Biochemist: The residue that stands out at this site is a lysine, set between a cysteine and a glycine in a loop of the target, the small subunit of a bacterial acetolactate synthase. The binder is an antibody Fv with a heavy chain (HC) and a light chain (LC).
Target sequence: MQHTISVLTEDHPGVLSRLAGLVARRGYNVSSLSVGKTDCKGFSRFTLVVEGDDEAVGQIVKQLEKLVETVEVKKLSNSPFVERWMTLVKVKAPLEIRPLVLQTAEVFRSRVVDVGEEALVFESTGDRGKVQAFLEAVRPFGVLEVASSGAVAMGRGGFAESHPDHGHKVPEYITTHGRK
Starting HC and LC: VH: EVQLQESGPSLVKPSQTLSLTCSVTGDTSYVTYWSWIRKFPGNKLEYMGYIDEDGDTFYHPSLKSRISITRDTSKNQYYLQLNSVTTEDTATYYCASSLGSVWGAGTTVTVSS VL: DIVLTQSPATLSVTPGDSVSLSCRASQSVGKLLHWYQQKSHESPRLLIKYVKKLESGIPSRFSGSGSGTDFTLSINSVETEDFGMYFCQQLYTNNETFGGGTKLEIK

Structural biologist: That lysine is K41. In the starting model, HC Y33 and Y50 lie against it and HC E53 pairs with K37. LC Y50 and K49 both engage E10. Numbering runs sequentially along each chain. All of this, structures and effects alike, comes from computation; no experiment has checked it.

Biochemist: The first step pairs HC S29L in CDR-H1 with LC L91V in CDR-L3. S29 only grazes the target's P13, and L91 lightly touches F43. Is it correct to say that this variant is predicted to outperform the template?

Structural biologist: Incorrect; it is predicted to underperform by a wide margin, so the template stays. The model no longer places the binder reliably, so there are no new contacts to read. Such light contacts don't explain so large a drop.

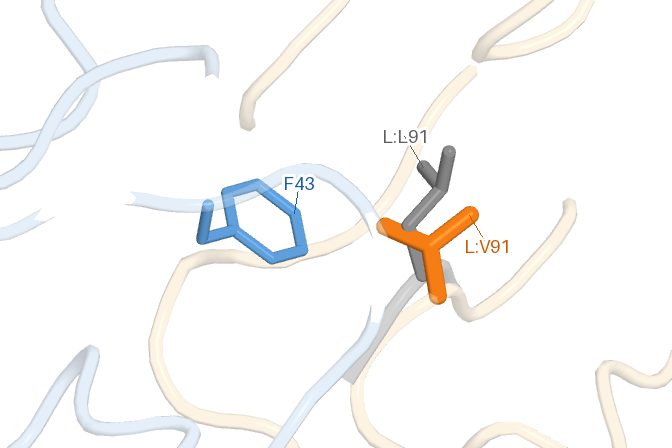
Close-up of LC L91V beside the target's F43, with the old side chain in gray, the new one in orange and the target in blue. The close-ups each come from a single predicted structure, whose polar contacts are dashed; the text goes by what most predictions agree on, which may be fewer bonds.

Biochemist: The next step has four mutations: HC Y33W, and LC L32T, N94Y and E96V. Y33 sits on K41, L32 lies against F43 and V71, N94 brushes K41, and E96 has no lasting contact. Choose one label for the predicted effect: beneficial, detrimental or neutral.

Structural biologist: Detrimental, strongly so by prediction, and the template is unchanged. Again no trustworthy pose emerges. One plausible factor is L32T, which offers a smaller, more polar side chain to the greasy F43 and V71, but the four changes can't be separated.

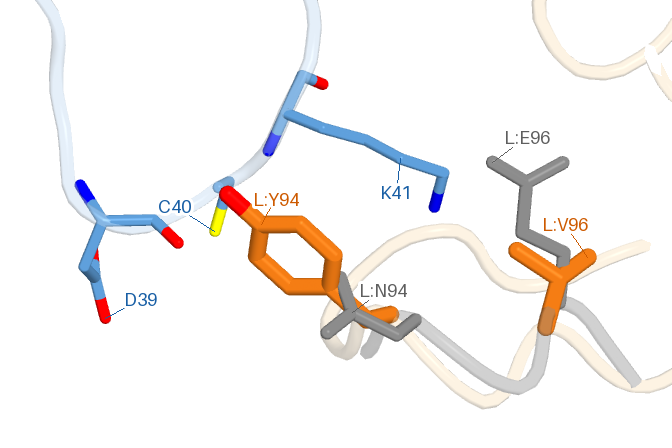
Close-up of LC N94Y and E96V near the target's D39, C40 and K41, with the variant laid onto the earlier design's pose.

Biochemist: Now HC L99H in CDR-H3 with LC E96Q in CDR-L3. L99 rests on the target's E10 and F43; E96 still touches nothing steadily. Is this variant predicted to bind less or more avidly than the template?

Structural biologist: Much more avidly, by prediction. Both mutations carry forward. H99 keeps E10 and F43, adds contact with G42, and its side chain hydrogen-bonds to G42's backbone. Leucine's side chain can't form that bond, which probably matters. Q96 makes no steady contact, so H99 is the likelier contributor, though the pair was not split. Elsewhere, LC N94 now bonds to K41's backbone and LC D17 meets I174.

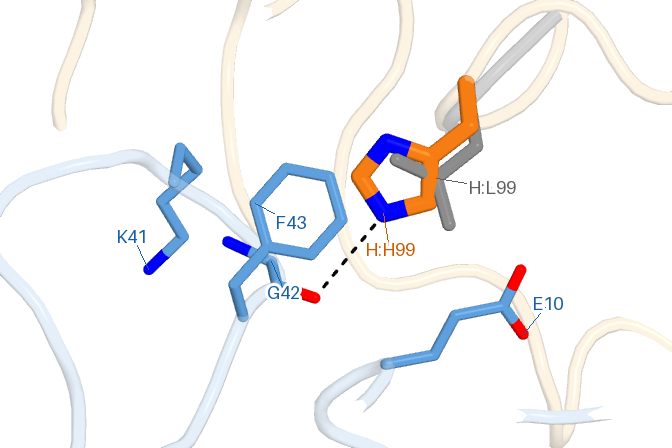
Close-up of HC L99H with the target's E10, K41, G42 and F43, the old binder laid onto the new pose.

Biochemist: On that new template, the step is HC Y30N and T32N in CDR-H1, plus LC Y92H in CDR-L3. Y30 lies on the target's H12, T32 skims D11, H12, K41 and G42, and Y92 just reaches C40. Quick question: do these mutations make the predicted binding better?

Structural biologist: Yes, predicted binding goes up, and all three are kept. N30 still sits on H12 and gains a hydrogen bond to it through its own backbone. The N32 side chain bonds to D11's backbone and rests on G42. H92 still only grazes C40. Polar asparagines seem to suit this polar stretch, but no single mutation is isolated.

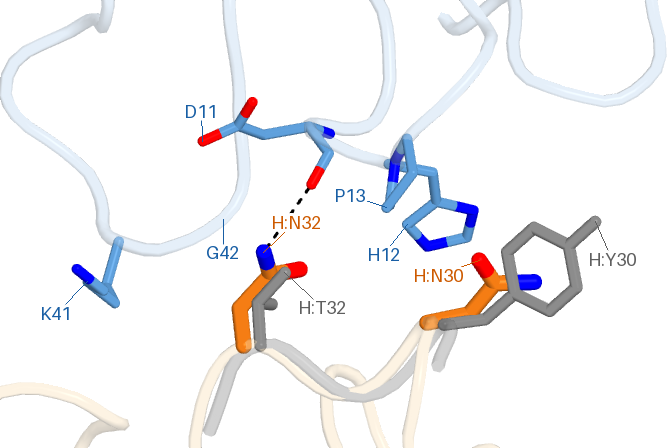
Close-up of HC T32N and Y30N with the target's D11, H12, P13, K41 and G42.

Biochemist: Next come HC Y33P, LC S28T and LC K31H. Y33 covers K41. In CDR-L1, S28 shares a backbone-to-backbone hydrogen bond with the target's A160, and K31 lies along E72. Is the variant predicted to bind worse?

Structural biologist: Yes, far worse, so the template holds. The predicted pose falls apart. Proline removes the aromatic ring that covered K41, a likely part of the problem, but the light-chain changes could contribute too.

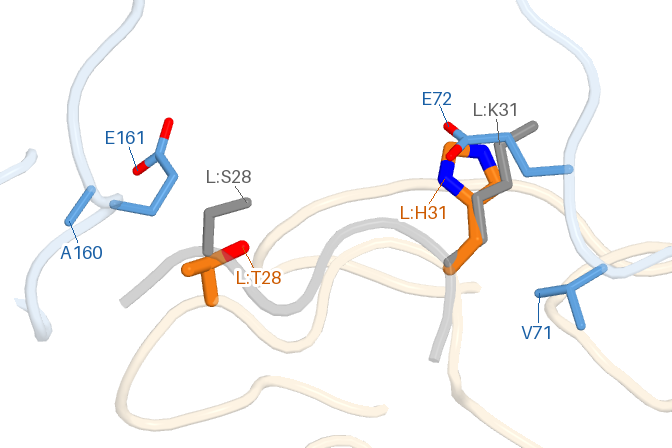
Close-up of LC K31H and S28T with the target's V71, E72, A160 and E161.

Biochemist: This step combines HC Y50F in CDR-H2 and S101F in CDR-H3 with LC V29I in CDR-L1 and E55M in CDR-L2. Y50 sits on K41; the other three have no steady target contact. Is the variant likely to be stickier toward the target?

Structural biologist: Yes, the prediction is stickier, and all four mutations join the template. F50 stays on K41, and F101 now rests on E10. I29 and M55 still touch nothing steadily. LC K49 gains a hydrogen bond to V68's backbone, while H99 leaves E10, LC S18 leaves T175 and LC N94 loses a bond to D39's backbone. The larger F101 side chain may help by adding contact, but the four were never separated.

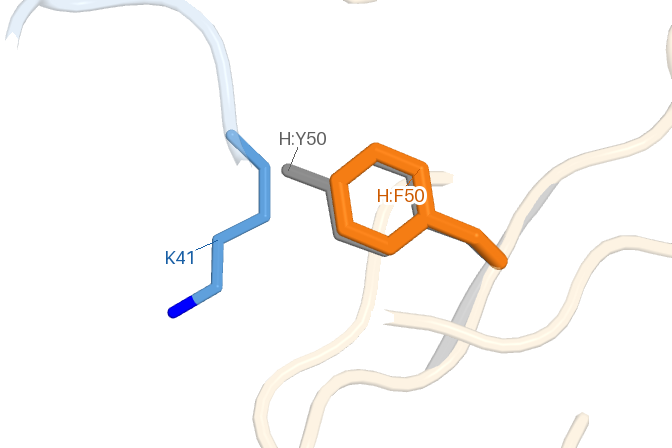
Close-up of HC Y50F with the target's K41.

Biochemist: Four HC mutations follow: N30K, F50Y, H99G and F101S. In the template, N30 touches H12, F50 covers K41, H99 contacts G42 and F43 and bonds to G42's backbone, and F101 meets E10. Is it correct to say that this variant is predicted to outperform the template?

Structural biologist: Incorrect; it is predicted to underperform, and none of the four is kept. K30 still reaches H12 and Y50 still covers K41, but G99 and S101 have no steady contact, and LC K49 loses its V68 bond. Glycine has no side chain to replace what H99 provided, a likely part of the loss.

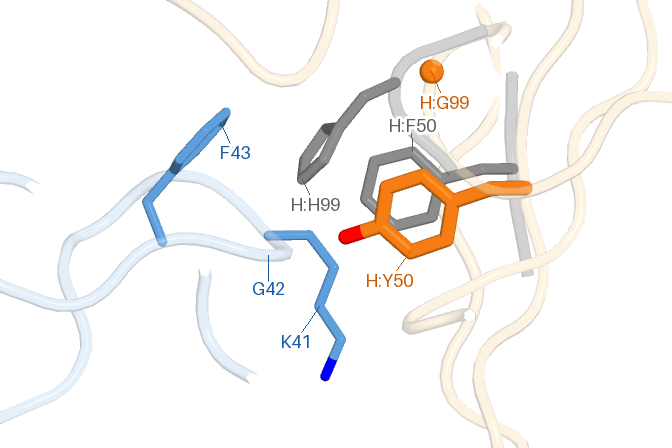
Close-up of HC H99G and F50Y with the target's K41, G42 and F43.

Biochemist: Now HC Y33R and D52E, with LC S28L and Y50E. Y33 and D52 both contact K41, D52 through a salt bridge as well. S28 has its backbone bond with A160, and LC Y50 hydrogen-bonds to E10 while resting on E10, F43 and V71. Choose one label for the prediction: beneficial, detrimental or neutral.

Structural biologist: Detrimental, and severely so in the model; the template stays. No dependable pose is left. Two of the mutations set like charges near each other, R33 by K41 and E50 by E10, which probably hurts.

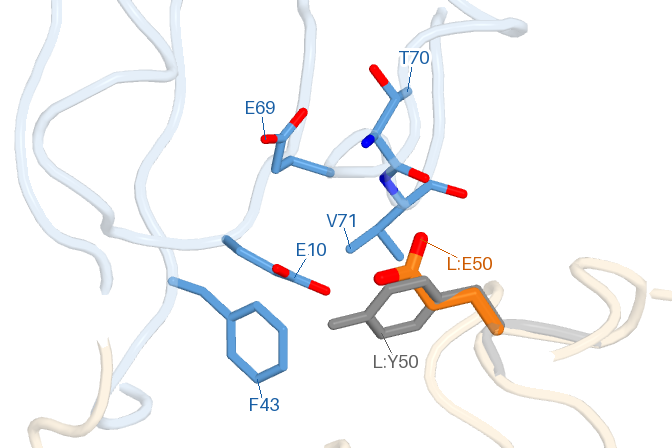
Close-up of LC Y50E with the target's E10, F43, E69, T70 and V71, the variant laid onto the earlier design's pose.

Biochemist: HC D52E returns, with HC H99M, LC K49W and LC N94H. D52 pairs with K41, and H99 engages G42 and F43. K49, a framework residue, forms a salt bridge with E10 and contacts V68, including its backbone. N94 bonds to K41's backbone. Is the predicted binding less or more avid?

Structural biologist: Much less avid, by prediction, so nothing carries over. The model can't settle the binder on the site. Tryptophan lacks the positive charge that K49 offers E10, a plausible factor among four.

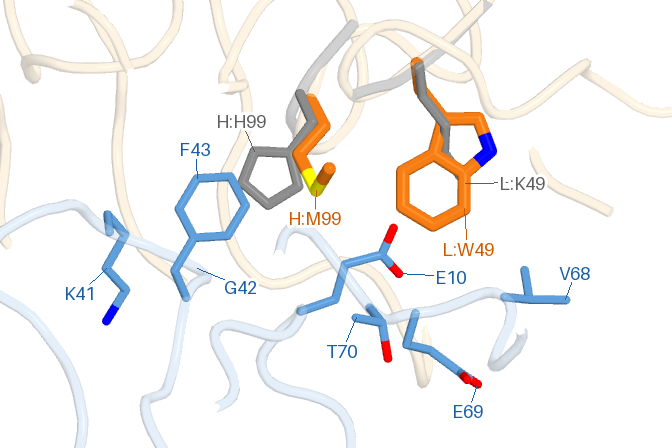
Close-up of LC K49W and HC H99M with the target's E10, K41, G42, F43, V68, E69 and T70, the variant laid onto the earlier design's pose.

Biochemist: The next set is HC D54A with LC Y50F, L91S and N94K. D54 barely reaches K41, LC Y50 engages E10, F43 and V71, L91 lies on F43, and N94 bonds to K41's backbone. Quick question: does this improve predicted binding?

Structural biologist: No, the variant is predicted to bind far worse, and the template remains. No credible pose survives. Phenylalanine keeps the ring at LC 50 but lacks the hydroxyl, so its side chain can't hydrogen-bond to E10. That may contribute, without accounting for the whole result.

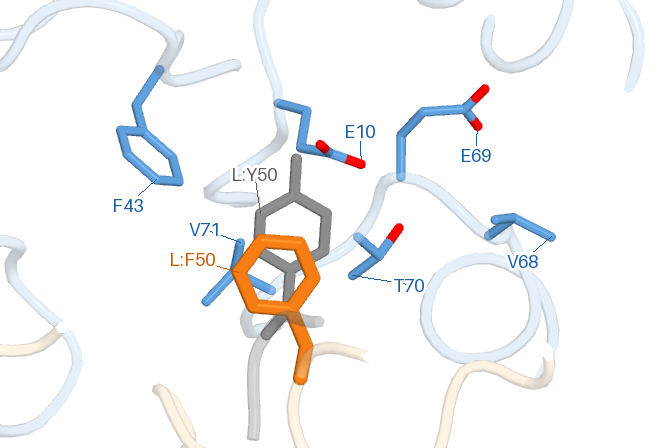
Close-up of LC Y50F with the target's E10, F43, V68, E69, T70 and V71.

Biochemist: HC D52E appears once more, now with LC S28V, K31Y and T93I. D52 pairs with K41, S28 bonds to A160 backbone to backbone, K31 rests on E72, and T93 skims C40. Is this variant predicted to bind worse?

Structural biologist: Yes, far worse, and the template is unchanged. Yet the pose holds: E52 keeps the salt bridge and contact with K41, Y31 touches both V71 and E72, and I93 still skims C40. V28 loses the backbone bond and only grazes A160. That one loss seems too small to explain the drop.

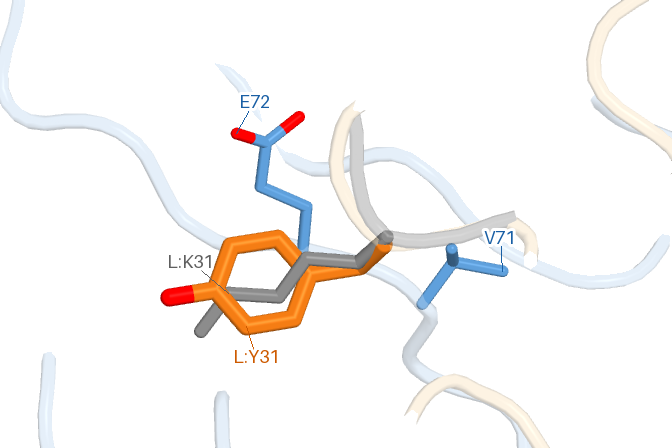
Close-up of LC K31Y with the target's V71 and E72.

Biochemist: Then HC Y33W and F50Q with LC S28V and Y50K. Y33 and F50 both cover K41, S28 holds A160 through its backbone, and LC Y50 engages E10, F43 and V71. Is this likely to make the binder stickier?

Structural biologist: No, much less sticky by prediction; the template stays. The pose can't be trusted. F50Q and Y50K each replace an aromatic ring with a flexible polar chain, which probably weakens both patches, but the effects can't be divided.

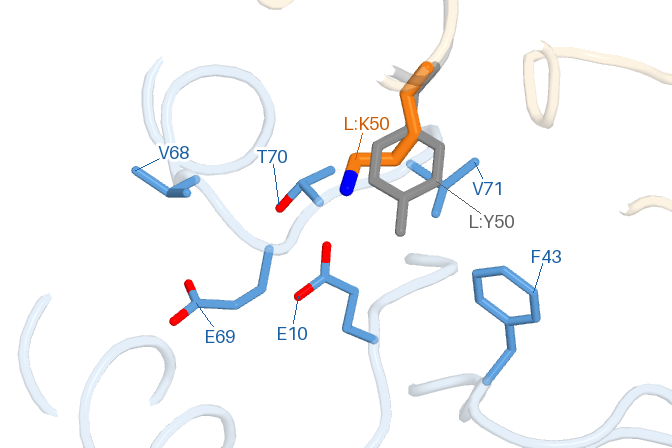
Close-up of LC Y50K with the target's E10, F43, V68, E69, T70 and V71, the variant laid onto the earlier design's pose.

Biochemist: The following step is HC N30E, D52H and F101L, plus LC Y50H. N30 touches H12, D52 pairs with K41, F101 meets E10, and LC Y50 spans E10, F43 and V71. Is it correct to say that it is predicted to outperform the template?

Structural biologist: Incorrect; it is predicted to fall far short, and the template holds. The binder shifts on the target. E30 bonds with H12 and pairs with R18, but sits near the like-charged E69. H52 still touches K41 without the salt bridge, and L101 loses E10. LC H50 keeps its E10 hydrogen bond and its contacts with F43 and V71. HC Y33 moves from K41 to G42, and N32 now contacts H12 and bonds to D11 itself, not its backbone. Losing D52's negative charge beside K41 is one likely cost.

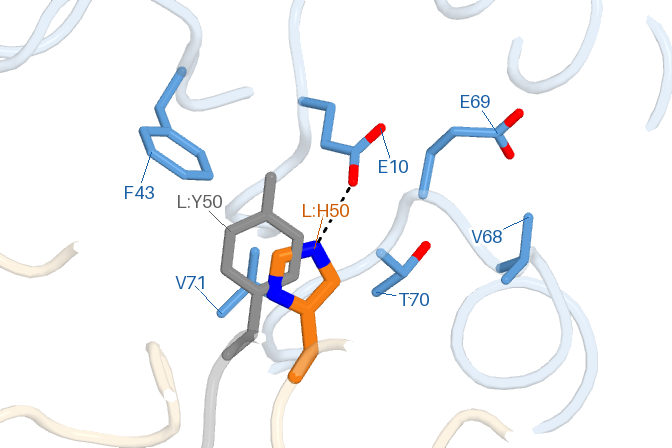
Close-up of LC Y50H with the target's E10, F43, V68, E69, T70 and V71.

Biochemist: Three HC mutations now: F50Y, H99L and F101S, which restore the starting residues there. F50 covers K41, H99 engages G42 and F43, and F101 rests on E10. Choose one label for the prediction: beneficial, detrimental or neutral.

Structural biologist: Detrimental, by prediction, so the template keeps F50, H99 and F101. Y50 still covers K41, and L99 rests on E10 and F43, but S101 touches nothing steadily. LC K49 loses its bond to V68's backbone, though LC S18 regains T175. Leucine's side chain can't replace H99's hydrogen bond to G42, a likely part of the deficit.

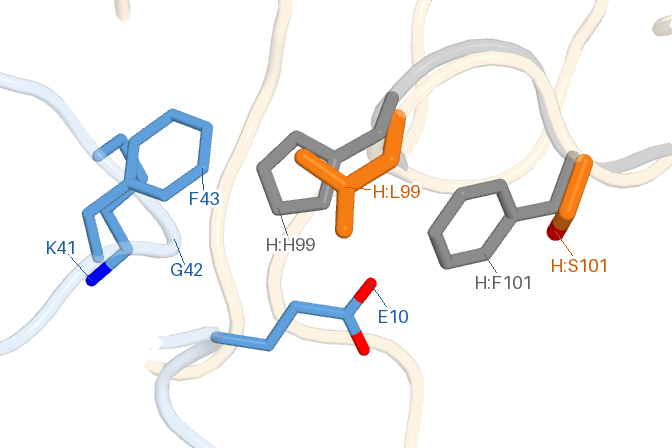
Close-up of HC H99L and F101S with the target's E10, K41, G42 and F43.

Biochemist: Finally, HC Y33F and LC K53V. Y33 covers K41, and the K53 side chain in CDR-L2 hydrogen-bonds to the backbones of E65, L67 and T70. Is the variant predicted to bind less or more avidly?

Structural biologist: Less avidly, in the model, so neither is kept. F33 still covers K41, but V53 has no steady contact. H99 switches its bond from G42's backbone to K41's, and F101 leaves E10. Valine's side chain can't form K53's hydrogen bonds, which is the clearest loss, though Y33F came with it.

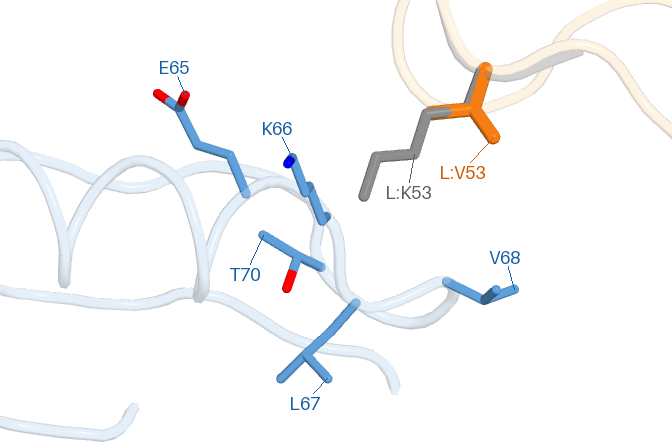
Close-up of LC K53V with the target's E65, K66, L67, V68 and T70.

Biochemist: Which design stands at the end?

Structural biologist: The template set by HC Y50F and S101F with LC V29I and E55M, which also carries HC L99H, Y30N and T32N and LC E96Q and Y92H. It is predicted to bind far better than the start.
Final HC and LC: VH: EVQLQESGPSLVKPSQTLSLTCSVTGDTSNVNYWSWIRKFPGNKLEYMGFIDEDGDTFYHPSLKSRISITRDTSKNQYYLQLNSVTTEDTATYYCASSHGFVWGAGTTVTVSS VL: DIVLTQSPATLSVTPGDSVSLSCRASQSIGKLLHWYQQKSHESPRLLIKYVKKLMSGIPSRFSGSGSGTDFTLSINSVETEDFGMYFCQQLHTNNQTFGGGTKLEIK

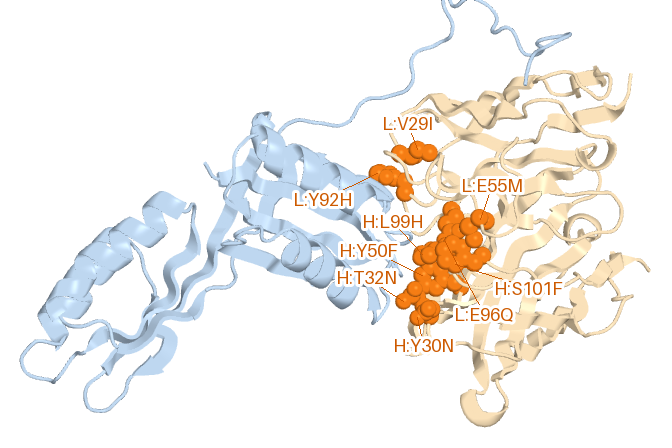
The whole final complex, with the target pale blue, the binder pale orange and the side chains that differ from the start shown as orange spheres.

Biochemist: So what does this target want from a binder?

Structural biologist: Around K41, the predictions favor aromatic rings at HC 33 and 50 and an aspartate at HC 52. Y33 is the safest choice, since W, P, R and F all came in losing sets. F50 is favored over Y50, though never tested alone. Glutamate at HC 52 lost each time, even where it kept the salt bridge, so charge alone isn't enough.

At HC 99, histidine is favored over L, G and M, probably for its bond to G42. F101 adds contact with E10, and small polar N30 and N32 suit the D11–H12 stretch.

On LC, the predictions favor keeping Y50, which combines a ring for F43 and V71 with a hydrogen bond to E10; E, F, K and H all came in losing sets. They also favor lysines at 49 and 53, L32 and L91 near F43, N94 at K41's backbone, and S28 and K31 as they are.

What to avoid is positive charge facing K41, negative charge facing E10, and the loss of side chains that bond to the target's backbone. Most of these mutations came in groups, so each lesson is a lean, not a proof.